Substitutions in a minibinder against an Endomicrobium DUF721 protein

The starting design is a 65-residue minibinder that rests two helices against its target, a DUF721 domain-containing protein from Endomicrobium. All structures and binding effects described here are predicted by computation rather than measured in a laboratory.

Target sequence: MSWTRSEEIISLLKKNLGLDEDFFTIRKIWEKEIGIGGTEIYGYKSGTIFVQTQSSAASFELTARKKEIIKKLNQYIGSSKIKNIKVKIK

Starting design: SRKEEIRRFKLGLREAKRSFRKYKRLERENAGSKKDSRAYRIYANRYKMLIKRIEKIIKALENAD

Predicted structure:
């Protein structure tokens, strides 16, 4: 364990502010490899990807395939940090 | 020590300011893509908030005497 108190506090502030830069990598992989039409990632915070769509069909597909998609995304980024996908219809 | 704590928060502040400038630059460089420039602007604004929070902590540590 090598983190100081200041490093721990800054890390927590970054987490609370949603400053996980993996968002940009996840969005790129989403667009290239997942390919569910009419969907757009608009956020990533605390292991949860936030997705919006205008299509009930896309929302249903994402919900039905949620576990598969999370597994695939984690494989691409080489970790298990993605835990959930939340979908809203805009 | 408190002086060492202040020094380490100041290092973190410098890194946060560097990240803020990075995302402001990326926002400008990607003005042709509304989606990309908006994402960079959002991250820049979040780093601006981080800077404010770190500055508050440093001031509190400096004023604790």
């Amino acid at each position: 364990m090598s983190w100081t108190r200041s490093e721990e506090i800054i890390s927590l502030l970054k987490k609370n502010l949603g400053l996980d830069e993996d968002f940009f990598t996840i969005r790129k992989i989403w667009e290239k490899e997942i390919g569910i039409g009419g969907t757009e990632i608009y956020g990533y915070k605390s292991g949860t990807i936030f997705v919006q769509t205008q299509s009930s069909a896309a929302s249903f597909e994402l919900t039905a395939r949620k576990k598969e998609i999370i597994k695939k995304l984690n494989q691409y980024i080489g970790s298990s940090k993605i835990k959930n996908i939340k979908v809203k219809i805009k | 020590s408190r002086k060492e704590e202040i020094r380490r928060f100041k290092l973190g502040l410098r890194e946060a300011k560097r990240s803020f400038r990075k995302y402001k630059r990326l926002e400008r460089e990607n003005a042709g893509s509304k989606k990309d420039s908006r994402a960079y602007r959002i991250y820049a604004n979040r780093y601006k908030m981080l800077i404010k929070r770190i500055e508050k902590i440093i001031k509190a540590l400096e004023n604790a005497d």

The binder's second helix supplies most of the interface. Its Y43 lies against target L19, D20, E21, F23 and F24, while M49, L50, R53 and I54 cover a largely nonpolar stretch that includes target I10, L13 and L17. From the first helix, F9 reaches target S6, I9 and I10, and Y23 meets target E21 and F24. Each candidate is made from and compared with the best design so far, called the parent sequence. Substitutions always refer to the binder.

The first candidate carries R46→K in the second helix, where arginine hydrogen-bonds to the backbone of target G18 and rests on L19. It is predicted to bind more tightly and becomes the parent sequence. Lysine keeps both contacts and adds a hydrogen bond to the backbone of target L17, while binder A39 gains contact with target F23 and R27. The shorter cation may fit better where the target's helix gives way to a loop.

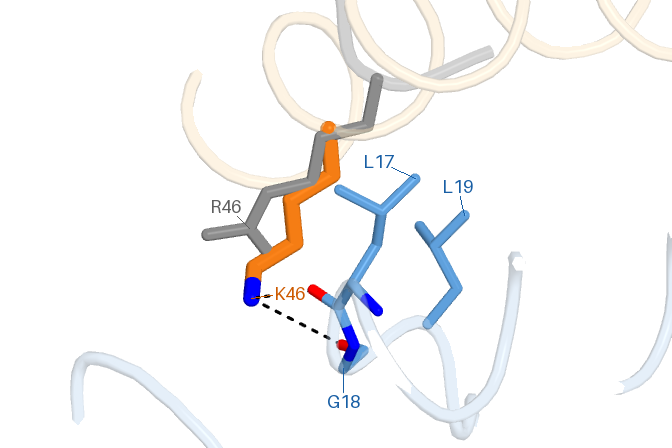
R46→K beside target L17, G18 and L19, with the old side chain in gray, the new one in orange and target residues in blue. Each close-up shows one of several predicted models, with close polar atoms joined by dashes; the discussion ignores those that don't recur across predictions.

K46→Q replaces that lysine and is paired with I54→M, further along the helix at a contact with target I10. Together they are predicted to weaken binding. Methionine still touches target I10, and glutamine bonds to the backbone of target L17 but not G18. Losing that bond and the positive charge is a plausible cause, although the two substitutions are not separated.

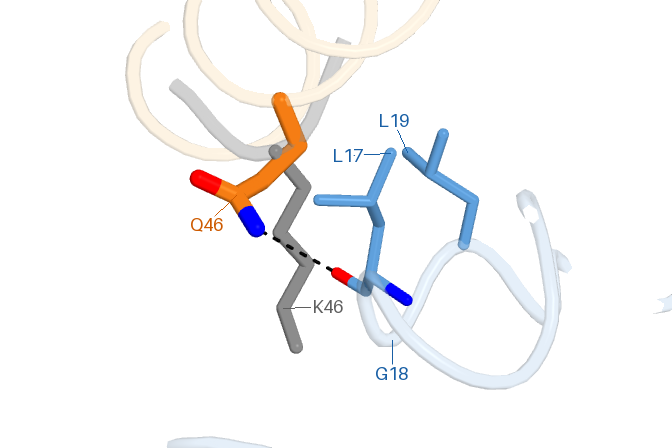
K46→Q with target L17, G18 and L19.

Binder D36, in the second helix, forms a salt bridge with target R27. With D36→W, the design is predicted to bind more weakly. Tryptophan spreads over target F24, R27, K28 and E31 and hydrogen-bonds to E31, but the added surface apparently fails to make up for the lost charge pair.

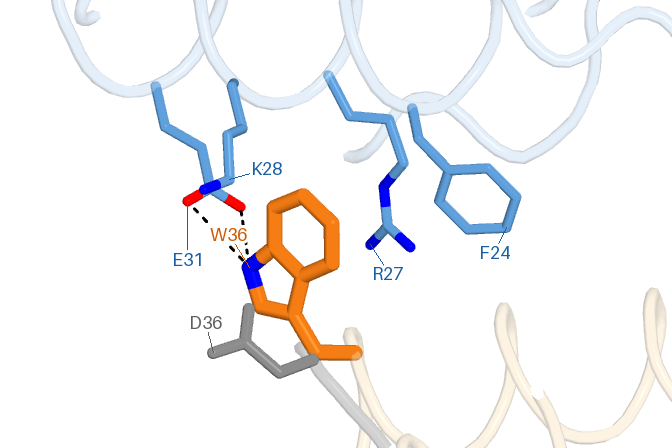
D36→W with target F24, R27, K28 and E31.

A39→N alters a small second-helix residue lying against target F23 and R27. Weaker binding is predicted. Asparagine touches target F23 and F24 and loses R27, which suggests that a larger, polar group sits poorly beside these aromatic rings.

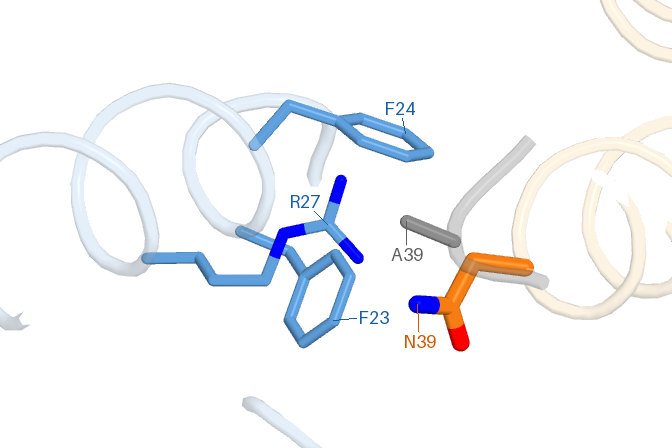
A39→N near target F23, F24 and R27.

The next candidate combines Y40→D and L50→F in the second helix. The tyrosine leans on target F24, and the leucine on target L13, K14, L17 and L19. This candidate is predicted to bind far more weakly. No reliable bound arrangement emerges, so its contacts are unknown. A charge beside target F24, crowding by the new ring, or both could be responsible.

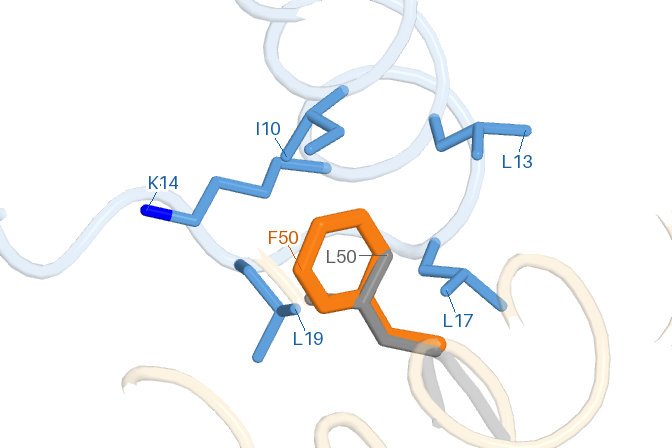
L50→F laid onto the earlier design's pose, with target I10, L13, K14, L17 and L19.

L50→M changes the same leucine alone, and predicted binding is about the same, so the substitution is not kept. Methionine retains only target K14 and L17, binder I54 loses target I10, and binder K35 gains a hydrogen bond to the backbone of target T39. A flexible nonpolar chain seems to be tolerated here.

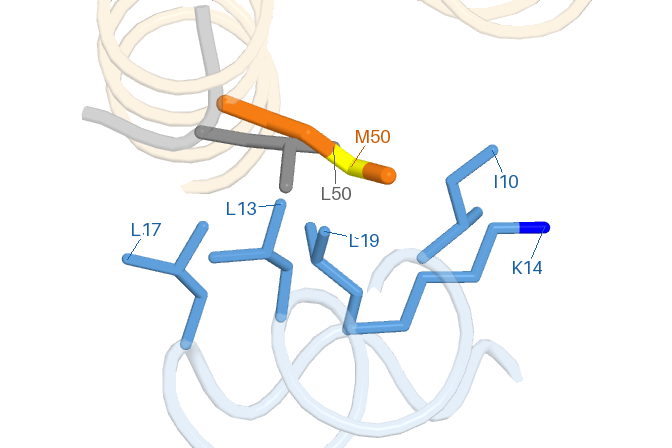
L50→M with target I10, L13, K14, L17 and L19.

K46→N puts a short amide in place of the lysine that bonds to the backbone of target L17 and G18. The substitution is predicted to weaken binding. Like glutamine, asparagine keeps target L17 and L19 but loses G18. Other losses include the salt bridge from binder R38 to target E40. A neutral amide appears to be an incomplete replacement for lysine's charged tip.

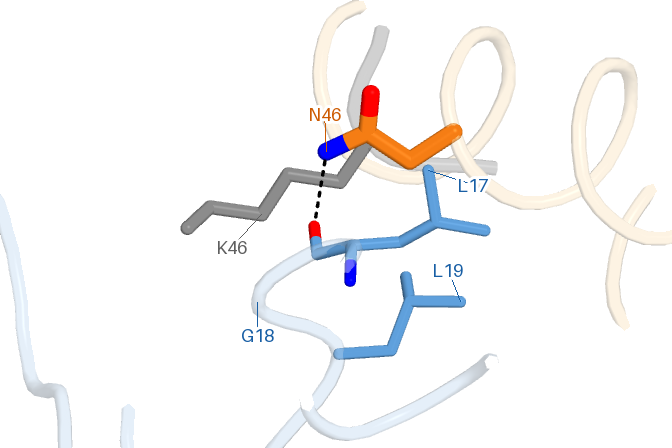
K46→N beside target L17, G18 and L19.

In the first helix, R8→T and G12→Y replace an arginine touching target T4 and a glycine that only grazes target I10. Predicted binding is essentially unchanged, and neither is carried forward. Threonine meets target S6, and tyrosine lies on target E7 and I10. These contacts may add little, or their effect may be offset by the loss of arginine.

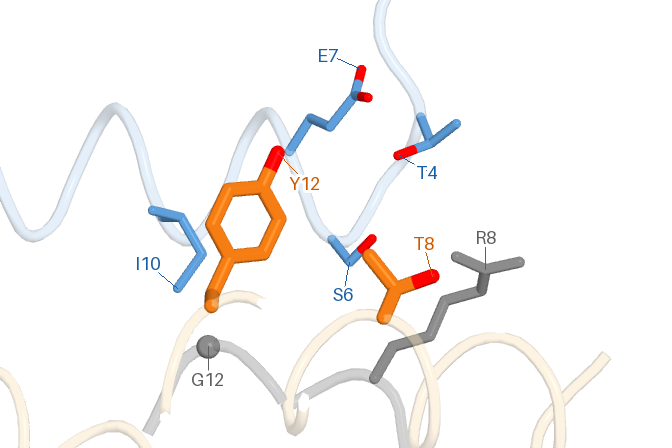
R8→T and G12→Y with target T4, S6, E7 and I10.

I42→Y enlarges a second-helix residue that has marginal contact with target Y42. The candidate is predicted to bind more weakly. The new ring engages target Y42 no better, while binder Y43 and K46 both lose their hydrogen bonds to the backbone of target G18. The extra bulk may shift these neighbors.

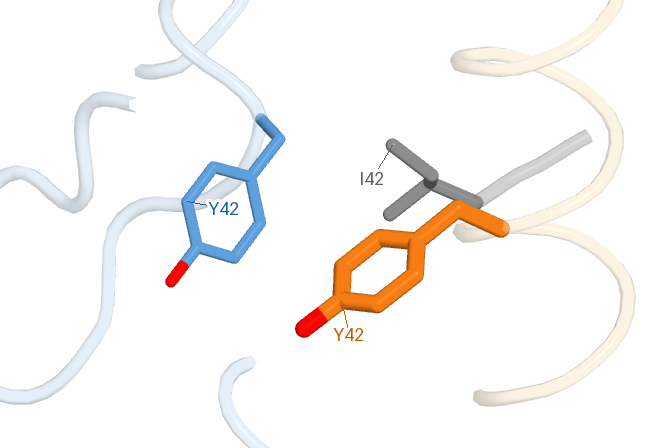
Binder I42→Y with target Y42.

F9→I and Y43→I exchange an aromatic residue in each helix. Binder F9 covers target S6, I9 and I10, while Y43 contacts the patch around target L19 and F24 and bonds to the backbone of G18 and D20. The pair is predicted to weaken binding greatly, and the binder cannot be placed with confidence. Branched isoleucine may be unable to replace a broad ring at one or both sites.

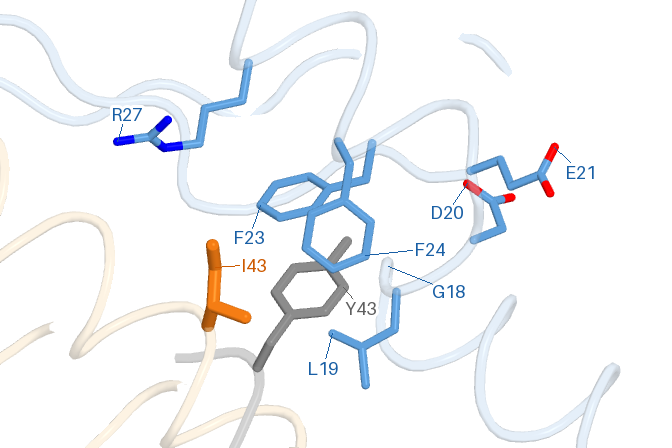
Y43→I with target G18, L19, D20, E21, F23, F24 and R27.

Y43→E changes that tyrosine alone, this time to an acid. Much weaker binding is predicted. Glutamate keeps only the backbone bond to target D20 and contact with F24, and binder Y23 and R38 lose polar links to target E21 and E40. It probably leaves nonpolar surface uncovered while bringing negative charge near target D20 and E21.

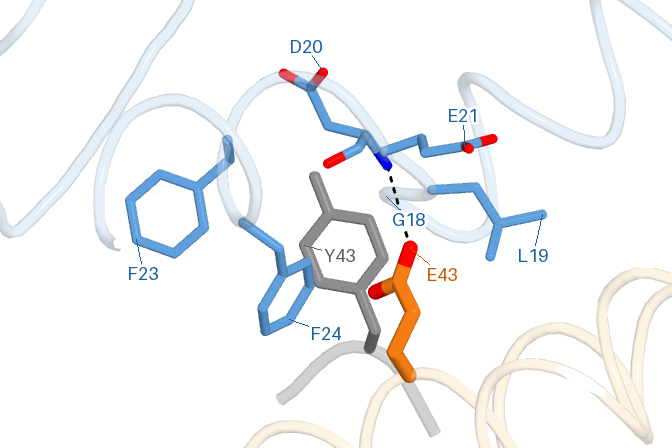
Y43→E with target G18, L19, D20, E21, F23 and F24.

Y43→F removes just the hydroxyl from the same tyrosine, the partner of the target backbone at G18 and D20. This candidate is predicted to bind more tightly, and the parent sequence now carries F43 and K46. Phenylalanine gives up both hydrogen bonds yet still contacts target L19, D20, E21, F23 and F24. Binder A39 gains target F24, while binder K46 and Y47 lose their bonds to target G18 and E21. The ring seems to be what matters, and the hydroxyl's bonds may not repay the cost of removing it from water.

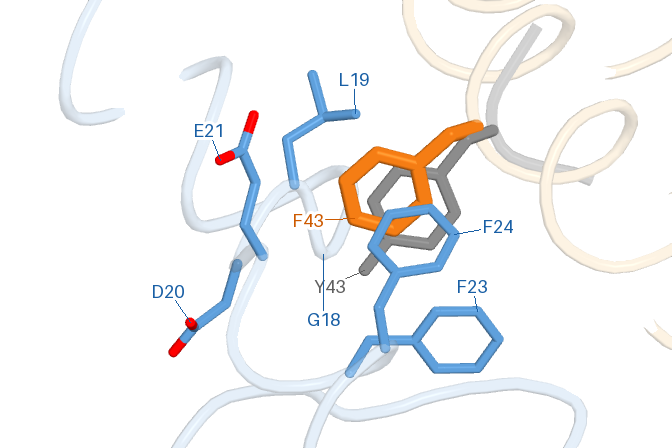
Y43→F among target G18, L19, D20, E21, F23 and F24.

Binder K46 now bonds to the backbone of target L17 and rests on L19. K46→L is predicted to weaken binding sharply. Leucine preserves the contact with target L19 but offers neither a side-chain hydrogen bond nor a charge. Given the milder losses with the amides, both properties probably contribute.

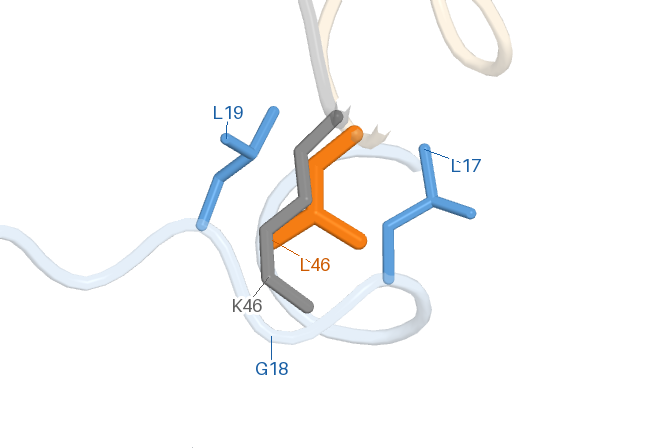
K46→L beside target L17, G18 and L19.

A39→D introduces an acid where alanine touches target F23, F24 and R27. The design is predicted to bind far more weakly, even though aspartate forms a salt bridge with target R27. It also remains against both phenylalanines, and binder I42 loses target Y42. Burying a charge beside those rings likely costs more than the bridge returns, in line with the smaller penalty for asparagine.

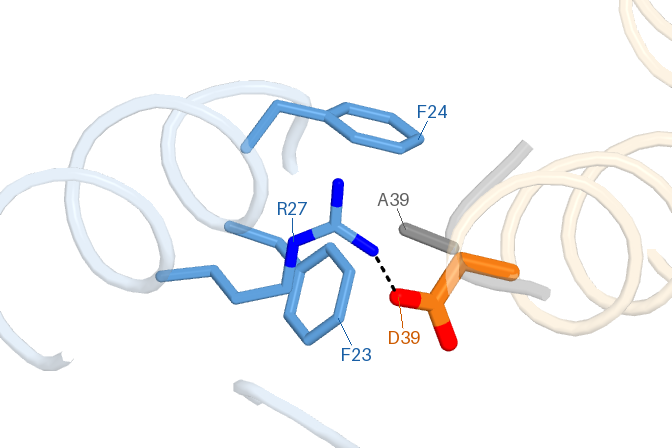
A39→D near target F23, F24 and R27.

F9→H is combined with I42→K, changing the ring over target S6, I9 and I10 and the isoleucine that now rests on target Y42. A large loss of binding is predicted. Histidine no longer reaches target I9, lysine scarcely meets target Y42, and binder R38 loses its salt bridge. Making nonpolar contacts polar is the likely cost, though neither substitution can be singled out.

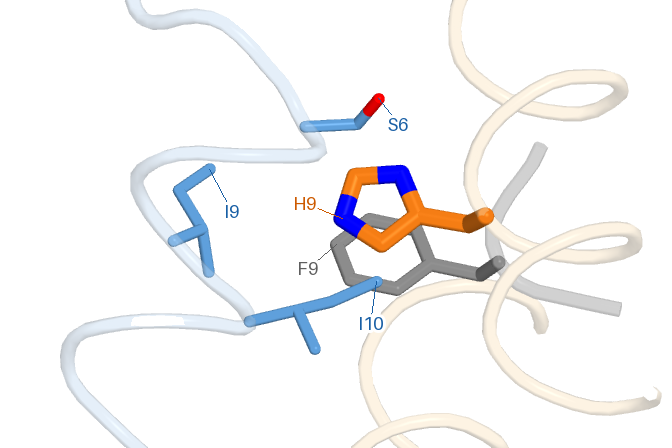
F9→H with target S6, I9 and I10.

K35→S and A39→G shorten two second-helix residues. The lysine only brushes target R27, E31 and T39, while the alanine sits against target F23, F24 and R27. The pair is predicted to strengthen binding, and both are kept. Serine hydrogen-bonds to target R27 and E31, and its backbone also bonds to R27. Glycine makes little contact, and binder I42 gains target F23, although binder D36 loses its bridge to target R27 and binder L50 loses target L19. Smaller residues may let the helix settle closer, but their separate contributions are unknown.

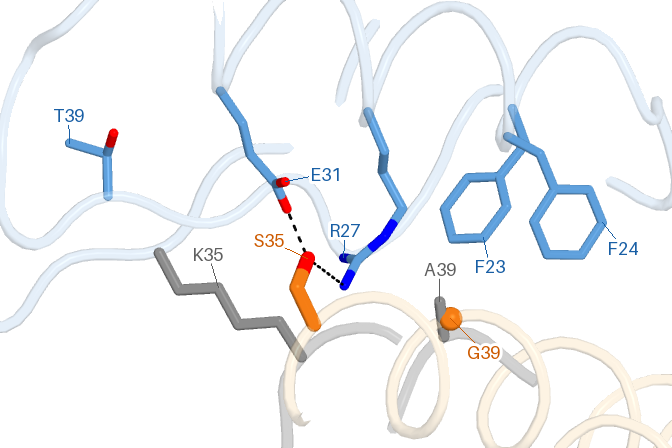
K35→S and A39→G with target F23, F24, R27, E31 and T39.

The best design overall carries K35→S, A39→G, Y43→F and R46→K. It is predicted to bind far more tightly than the starting design, and its interface is modelled with confidence.

Final design: SRKEEIRRFKLGLREAKRSFRKYKRLERENAGSKSDSRGYRIFANKYKMLIKRIEKIIKALENAD

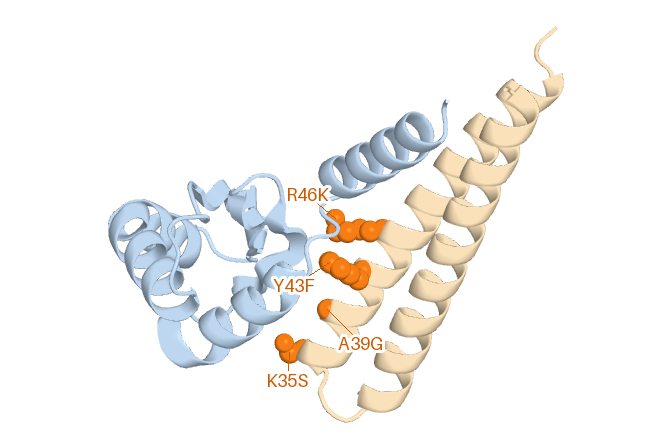
The whole final complex, with the target in pale blue, the binder in pale orange and side chains that differ from the start as orange spheres.

Against this target, the predictions favor an aromatic ring at binder position 43, preferably phenylalanine, over target L19, F23 and F24, and a lysine at position 46 that bonds to the target backbone near L17. They also favor serine at 35 together with glycine at 39, facing the target helix that bears R27 and E31. Nonpolar binder residues F9, I42 and L50 and the aromatic Y40 extend the interface, though the evidence for them comes largely from paired substitutions, and methionine is tolerated at 50. In the final model, binder E5, K22, D36 and R38 add salt bridges to target R5, E21, K28 and E40, respectively.

The predictions disfavor an acid at binder position 43, neutral residues at 46, larger polar or acidic residues at 39, tryptophan at 36 and tyrosine at 42. They reward a side chain whose size and polarity suit its site more consistently than one that simply adds contacts.